Side-chain requirements of a nanobody interface with a Symbiobacterium NUDIX hydrolase

The site considered here, on a NUDIX hydrolase from Symbiobacterium, mixes nonpolar and charged side chains across a set of strands and their neighbouring loops. A binder must cover the former without burying the latter unpaired, and may also have to satisfy exposed backbone. All structures and binding effects described below are predictions from modelled interfaces, and none has been measured.

Target sequence: MKIETVRETRIGAYGIGVQDGMILVIKKARGPYKGLYDLPGGGVEFGESPPETVVREFLEETSTRVAVCELLGAFSRVSTFVADTGTHLVELHHLGFLYRVTGGSLTAIKAGPDGRDSLGAVWLPLTEARPDAVSPLVSEGLRCIGLDLT

Starting nanobody: QVQLVESGGGLVQTGDSLRLSCAASGRTFSIVIMGWFRQAPGKERELVAAIQLEFGIKYYADFAKGRFTISRDNAKNMLYLRMSSLKPEDTAVYYCAAVVRELGDYNDELLDYWGQGTQVTVSS

This is the structural model for those sequences.
């Protein structure tokens, strides 16, 4: 039996918000980085600029309104995942614009386990942003601002 | 050029637990996904659980969620499936599988390798 493979390209925009040694991340419930901490962000919609994507996605995923400061760079990675249906493999070329962000959510540091307003969003200590706990987007974002662990 | 050998199958009763093991050998560096599939008589082979090795992402079929746990010992190239609360409908041949990315002279390709399978039988 041969396992079927589908190739996909996804283009997204993501924000890196760091405050007081913490990075604002989301816990992925599905998709290519399921179970890892990932940057808030997502697919660029038709007619939307990448900064607009970041603002929209932060509001949706973290319940916070952010300001987009500067473009840090582009993320590009090819990885292989199991489709959510379990019926085939996905070779994903994940492209992303990475931005530094500031504002609202960066002034509210959540220390407890119960974040009712931000389902899956947390302030993660940078010391816990290990390669096996975070998506490659987080790792690349930290590298771009000089905070990666080598 | 990956060889997979399953073990740990057998006959158990409803409600029992069982742990399957899979030893991988050969060019294991190139493995990108490992998983367990099962096939009951007269049925299609179906995914039970898998691990994406680059990021450690785990996948479970709906019937496995809450009952089965997949894990891997990277140092020993061992894949495990702990099955608990077993039911008669879990009766099947369980296969270890590995997906390998091969760097070719002209292009990359994904190849899948399979073990011989191990029988799990759950009695009423």

Numbering is sequential along each chain and follows no antibody scheme. Initially, the binder's CDR1 and CDR2 lie against the target strand from R77 to V82, with CDR2 also reaching target Y33, L36 and P136. CDR3 meets target L89 and E91 and, together with the framework, covers the target's N-terminus. Mutations always refer to the binder, and each trial modifies the parent sequence, meaning the best design so far.

Trial 1. The E54I/I57E/L110Y change seems to hurt predicted binding severely. No reliable complex emerges, so only the old contacts offer an explanation. Binder E54 forms a salt bridge with target R77 and a hydrogen bond with S79, both impossible for isoleucine. Binder position 57 acquires a charge beside target Y33 and F81, while position 110 gains bulk against target T5 and E91. Any of these could be responsible.

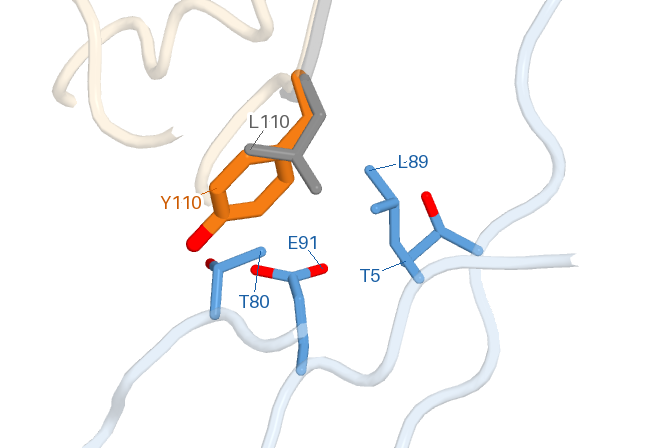
L110Y, overlaid on the parent pose near target T5, T80, L89 and E91, with the old side chain gray, the new one orange and the target blue. Each close-up shows one of several predicted models, with close polar atoms joined by dashes; the text follows the consensus of the predictions, so the two can differ.

Trial 2. Compared with the parent sequence, V32Y/F55Y/I57T/L110F is predicted to bind far more weakly. Its placement is again uncertain. Binder F55 and I57 normally share a largely nonpolar patch around target Y33 and F81, where added hydroxyl groups may be costly to bury. The new rings at binder positions 32 and 110 could also crowd target T80 and T5, respectively.

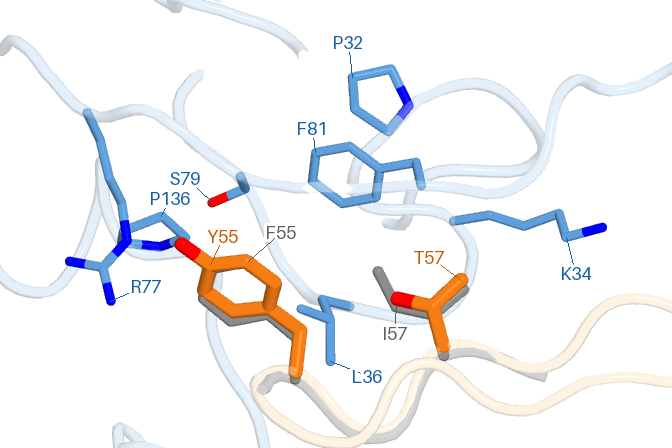
F55Y/I57T, overlaid on the parent pose near target P32, L36, R77, F81 and P136.

Trial 3. The variant assessed next is I33F/I57A/Y59L, and its computed binding falls far below the parent's. The model cannot settle on a pose. Binder I33 sits against target T80, F81 and V82, where phenylalanine may be too large. Alanine offers less cover for target Y33 and F81, and leucine cannot reproduce the hydrogen bond from the Y59 side chain to the target V82 backbone.

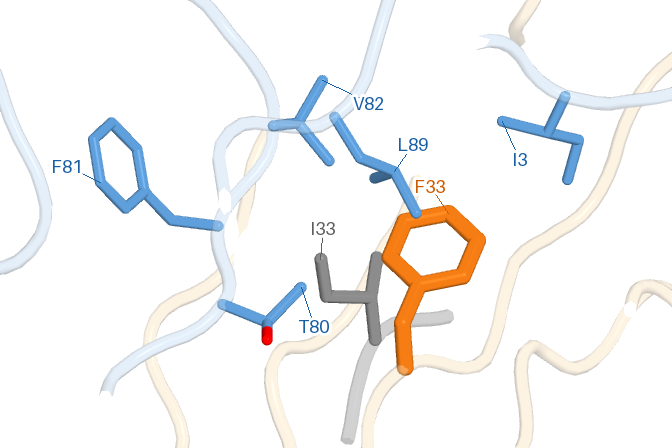
I33F beside target I3, T80, F81, V82 and L89.

Trial 4. For S30N/K58T/D108S/L111I, predicted binding is essentially unchanged. Binder positions 30 and 111 stay clear of the target, and T58 only grazes target K34. Whereas binder D108 scarcely reaches target R7, S108 forms a backbone hydrogen bond with it. Losses elsewhere, including the contacts of binder Q52 with target T80 and F81, may offset this, and the parent is retained.

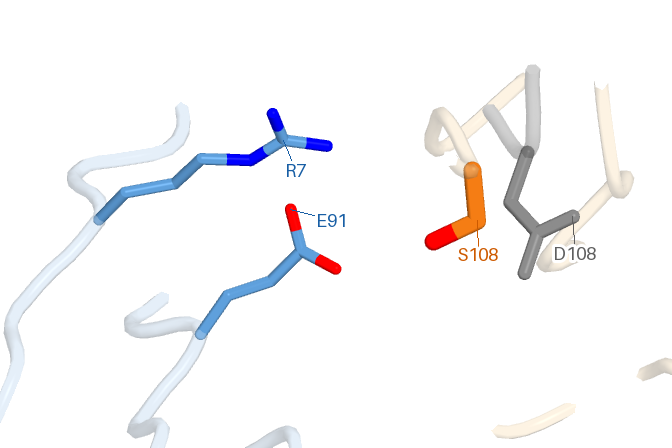
D108S near target R7 and E91.

Trial 5. In the modelled complex, F29S/F55M/L103Y/D108S binds about as favorably as the parent, which stays in place. Binder positions 29 and 103 make no lasting contact, and the bond to target R7 recurs. Methionine at binder position 55 keeps target Y33 and P136 but releases L36, R77 and F81, suggesting that an aromatic ring is dispensable here.

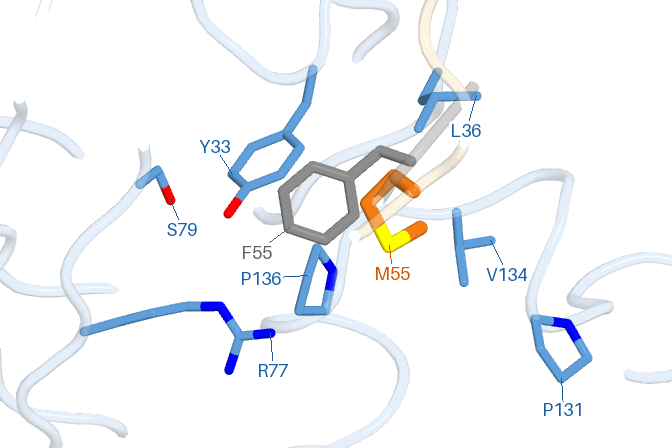
F55M among target Y33, L36, R77 and P136.

Trial 6. The F29S/I57V/K58P/D108S change seems to do little to predicted binding and is not kept. With binder F55 still present, the shorter V57 leaves target Y33 and F81 and merely brushes P32 and K34. Binder S29 and P58 have no stable target partner, while S108 again bonds to target R7.

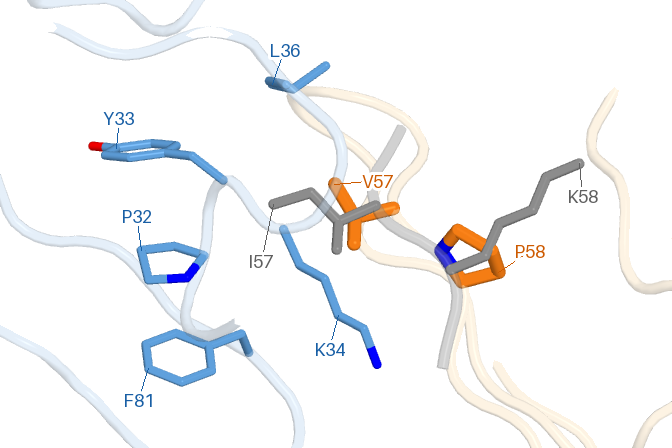
I57V/K58P near target P32, Y33, K34, L36 and F81.

Trial 7. Against the parent, F55V/I57V/D108S is predicted to bind more strongly, and it becomes the new parent sequence. Binder V55 gives up target R77 and F81 but keeps Y33, L36 and P136, and V57 now rests on target Y33 and L36. Binder Q52 shifts its hydrogen bond from the backbone of target T80 to that of P32, E54 gains one to target Y33, and S108 bonds to target R7. Since I57V and D108S bring no net gain in trial 6, the two small valines together may let CDR2 seat better, although F55V is not tested alone.

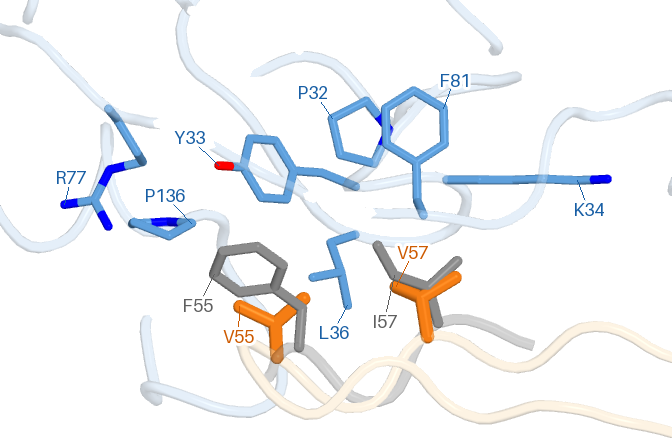
F55V/I57V against target P32, Y33, L36, F81 and P136.

Trial 8. The next variant is Y59V/L111W, whose expected binding is much weaker than the parent's. No dependable pose is found. Binder Y59 now lies across target V82 and G86, a span that valine probably cannot cover. Tryptophan also adds considerable bulk where binder L111 only skims target K2, so the cause remains ambiguous.

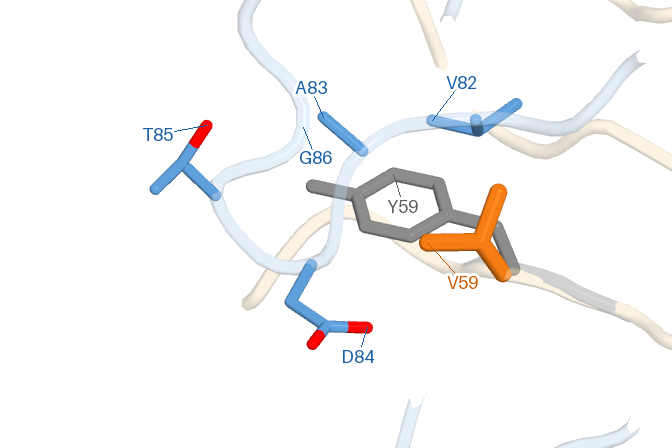
Y59V, overlaid on the parent pose beside target residues V82 to G86.

Trial 9. With V55N/V57I, predicted binding is greatly weakened. Binder N55 loses target L36 and P136 and hardly meets Y33, while I57 keeps Y33 but loses L36. The CDR2 hydrogen bonds to target P32, Y33 and S79 also disappear. Because isoleucine is accommodated at position 57 in the starting design, the polar amide at 55 is the likelier liability on this nonpolar patch.

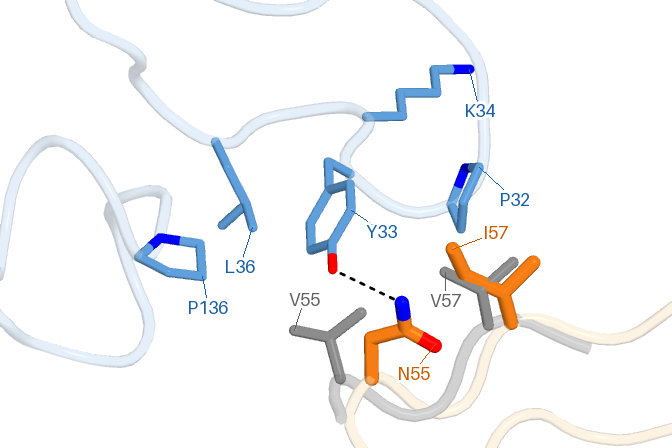
V55N/V57I near target P32, Y33, L36 and P136.

Trial 10. Modelled with the target, Y59F/R101K/L110F/D112E binds much less favorably than the parent. Yet binder F59 adds contact with target T85, F110 with T80, and E112 with M1 and the I3 backbone. Binder K101 preserves the salt bridge to target E91 but loses arginine's contact with V78 and hydrogen bond to T80. Binder position 110 also loses a backbone bond to target K2, and E54 its bond to target Y33. The added packing apparently fails to compensate for these losses.

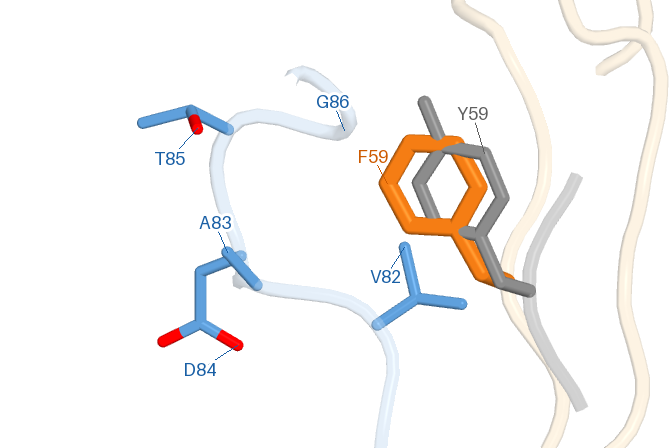
Y59F beside target V82, T85 and G86.

Trial 11. The E54D/L111I change seems to help predicted binding, and both mutations are carried forward. The contacts do not readily explain this. Binder E54 engages target Y33, R77, S79 and P136, whereas the shorter D54 holds none of them steadily, and I111 has no lasting contact either. New packing of binder L47 on target V82 and binder Q52 on target F81 may reflect a favorable adjustment of the pose.

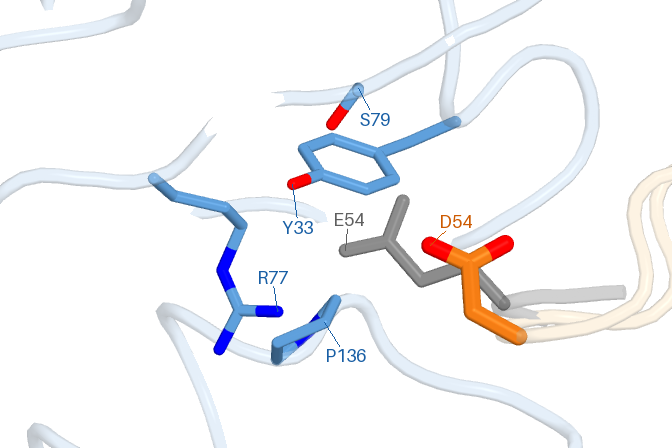
E54D near target Y33, R77, S79 and P136.

Trial 12. Relative to the parent, L53I/G104T/N107G is computed to be roughly equivalent and is not adopted. None of these positions holds a target contact before or after mutation. Binder I33 regains contact with target T80, without evident benefit.

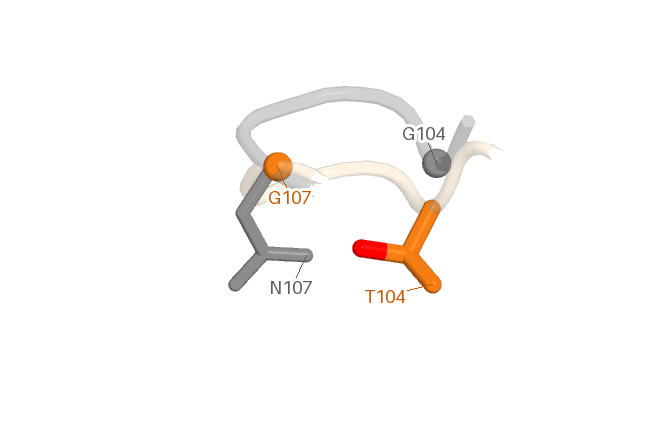
G104T/N107G, with no target residue close enough to be drawn.

Trial 13. The variant considered here is I33T/A50M/R101E/S108A, and its predicted binding is far poorer than the parent's. It has no well-defined pose. Reversing the charge of binder R101 would turn its salt bridge with target E91 into a repulsion. Threonine also brings polarity against target F81 and L89, and methionine may crowd target V82. Alanine could in principle preserve the backbone bond to target R7.

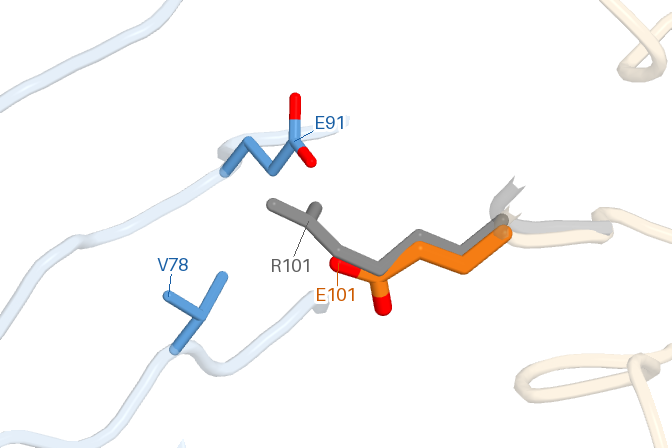
R101E, overlaid on the parent pose near target V78 and E91.

Trial 14. For V32L/Y59A/E109Y/L110I, expected binding is sharply reduced. The binder again cannot be placed reliably. Alanine removes the ring covering target V82 and G86, while the altered branching at binder positions 32 and 110 may fit poorly against target T80 and T5. Binder E109, only marginally in contact with target R7, loses its complementary charge.

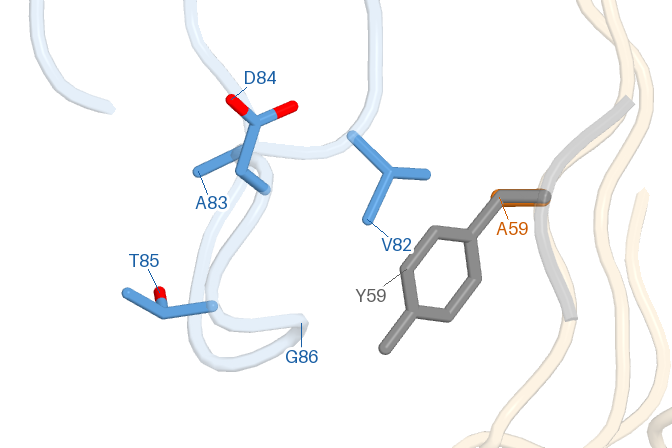
Y59A, overlaid on the parent pose beside target residues V82 to G86.

Trial 15. In the computed complex, G104T/Y106D/N107G/L110R binds more favorably than the parent and replaces it. Binder L110 lies against target T5 and E91. Arginine keeps the T5 packing and adds hydrogen bonds to T5 and the I3 backbone, despite the nearby positive charge of target K2. Binder D112 also gains a bond to that backbone. The other mutated positions make no steady contact, and G104T and N107G bring no gain in trial 12. L110R is therefore the plausible contributor, although an indirect effect of Y106D cannot be excluded.

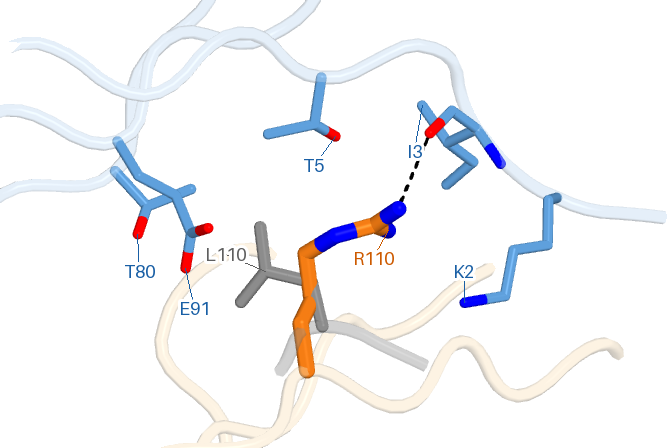
L110R among target K2, I3, T5, T80 and E91.

The best design overall is that of trial 15, which is predicted to bind far better than the starting nanobody through a confidently modelled interface. It carries E54D/F55V/V57 in CDR2, the last from I57V, and G104T/Y106D/N107G/D108S/L110R/L111I in CDR3.

Final sequence: QVQLVESGGGLVQTGDSLRLSCAASGRTFSIVIMGWFRQAPGKERELVAAIQLDVGVKYYADFAKGRFTISRDNAKNMLYLRMSSLKPEDTAVYYCAAVVRELTDDGSERIDYWGQGTQVTVSS

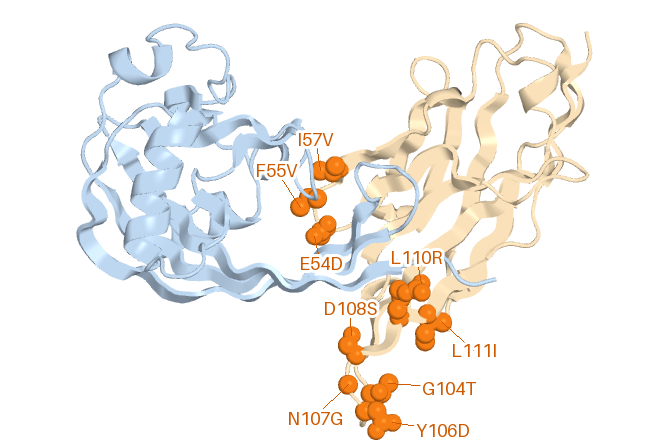
The final complex, with the target pale blue, the binder pale orange and side chains that differ from the start shown as orange spheres.

The predictions favor small nonpolar side chains at binder positions 55 and 57, covering target Y33, L36 and P136. Beside them, binder Q52 bonds to the target P32 backbone, and the short acid D54 pairs with target R77 in the final model. Along the central strand, the favored designs keep binder V32 and I33 against target T80 and F81, Y59 over target V82 and G86, and R101 against target V78. The target's N-terminal segment appears to suit side chains that both pack and hydrogen-bond, as binder R110, D112 and W114 do, with S108 adding a backbone bond to target R7.

The predictions disfavor polar groups at binder position 55, aromatic rings at 110, and replacement of V32, I33, Y59 or R101, particularly with an acid facing target E91. Each of these cautions rests on variants with several mutations, so they are inferences about the site and remain unproven for any single residue.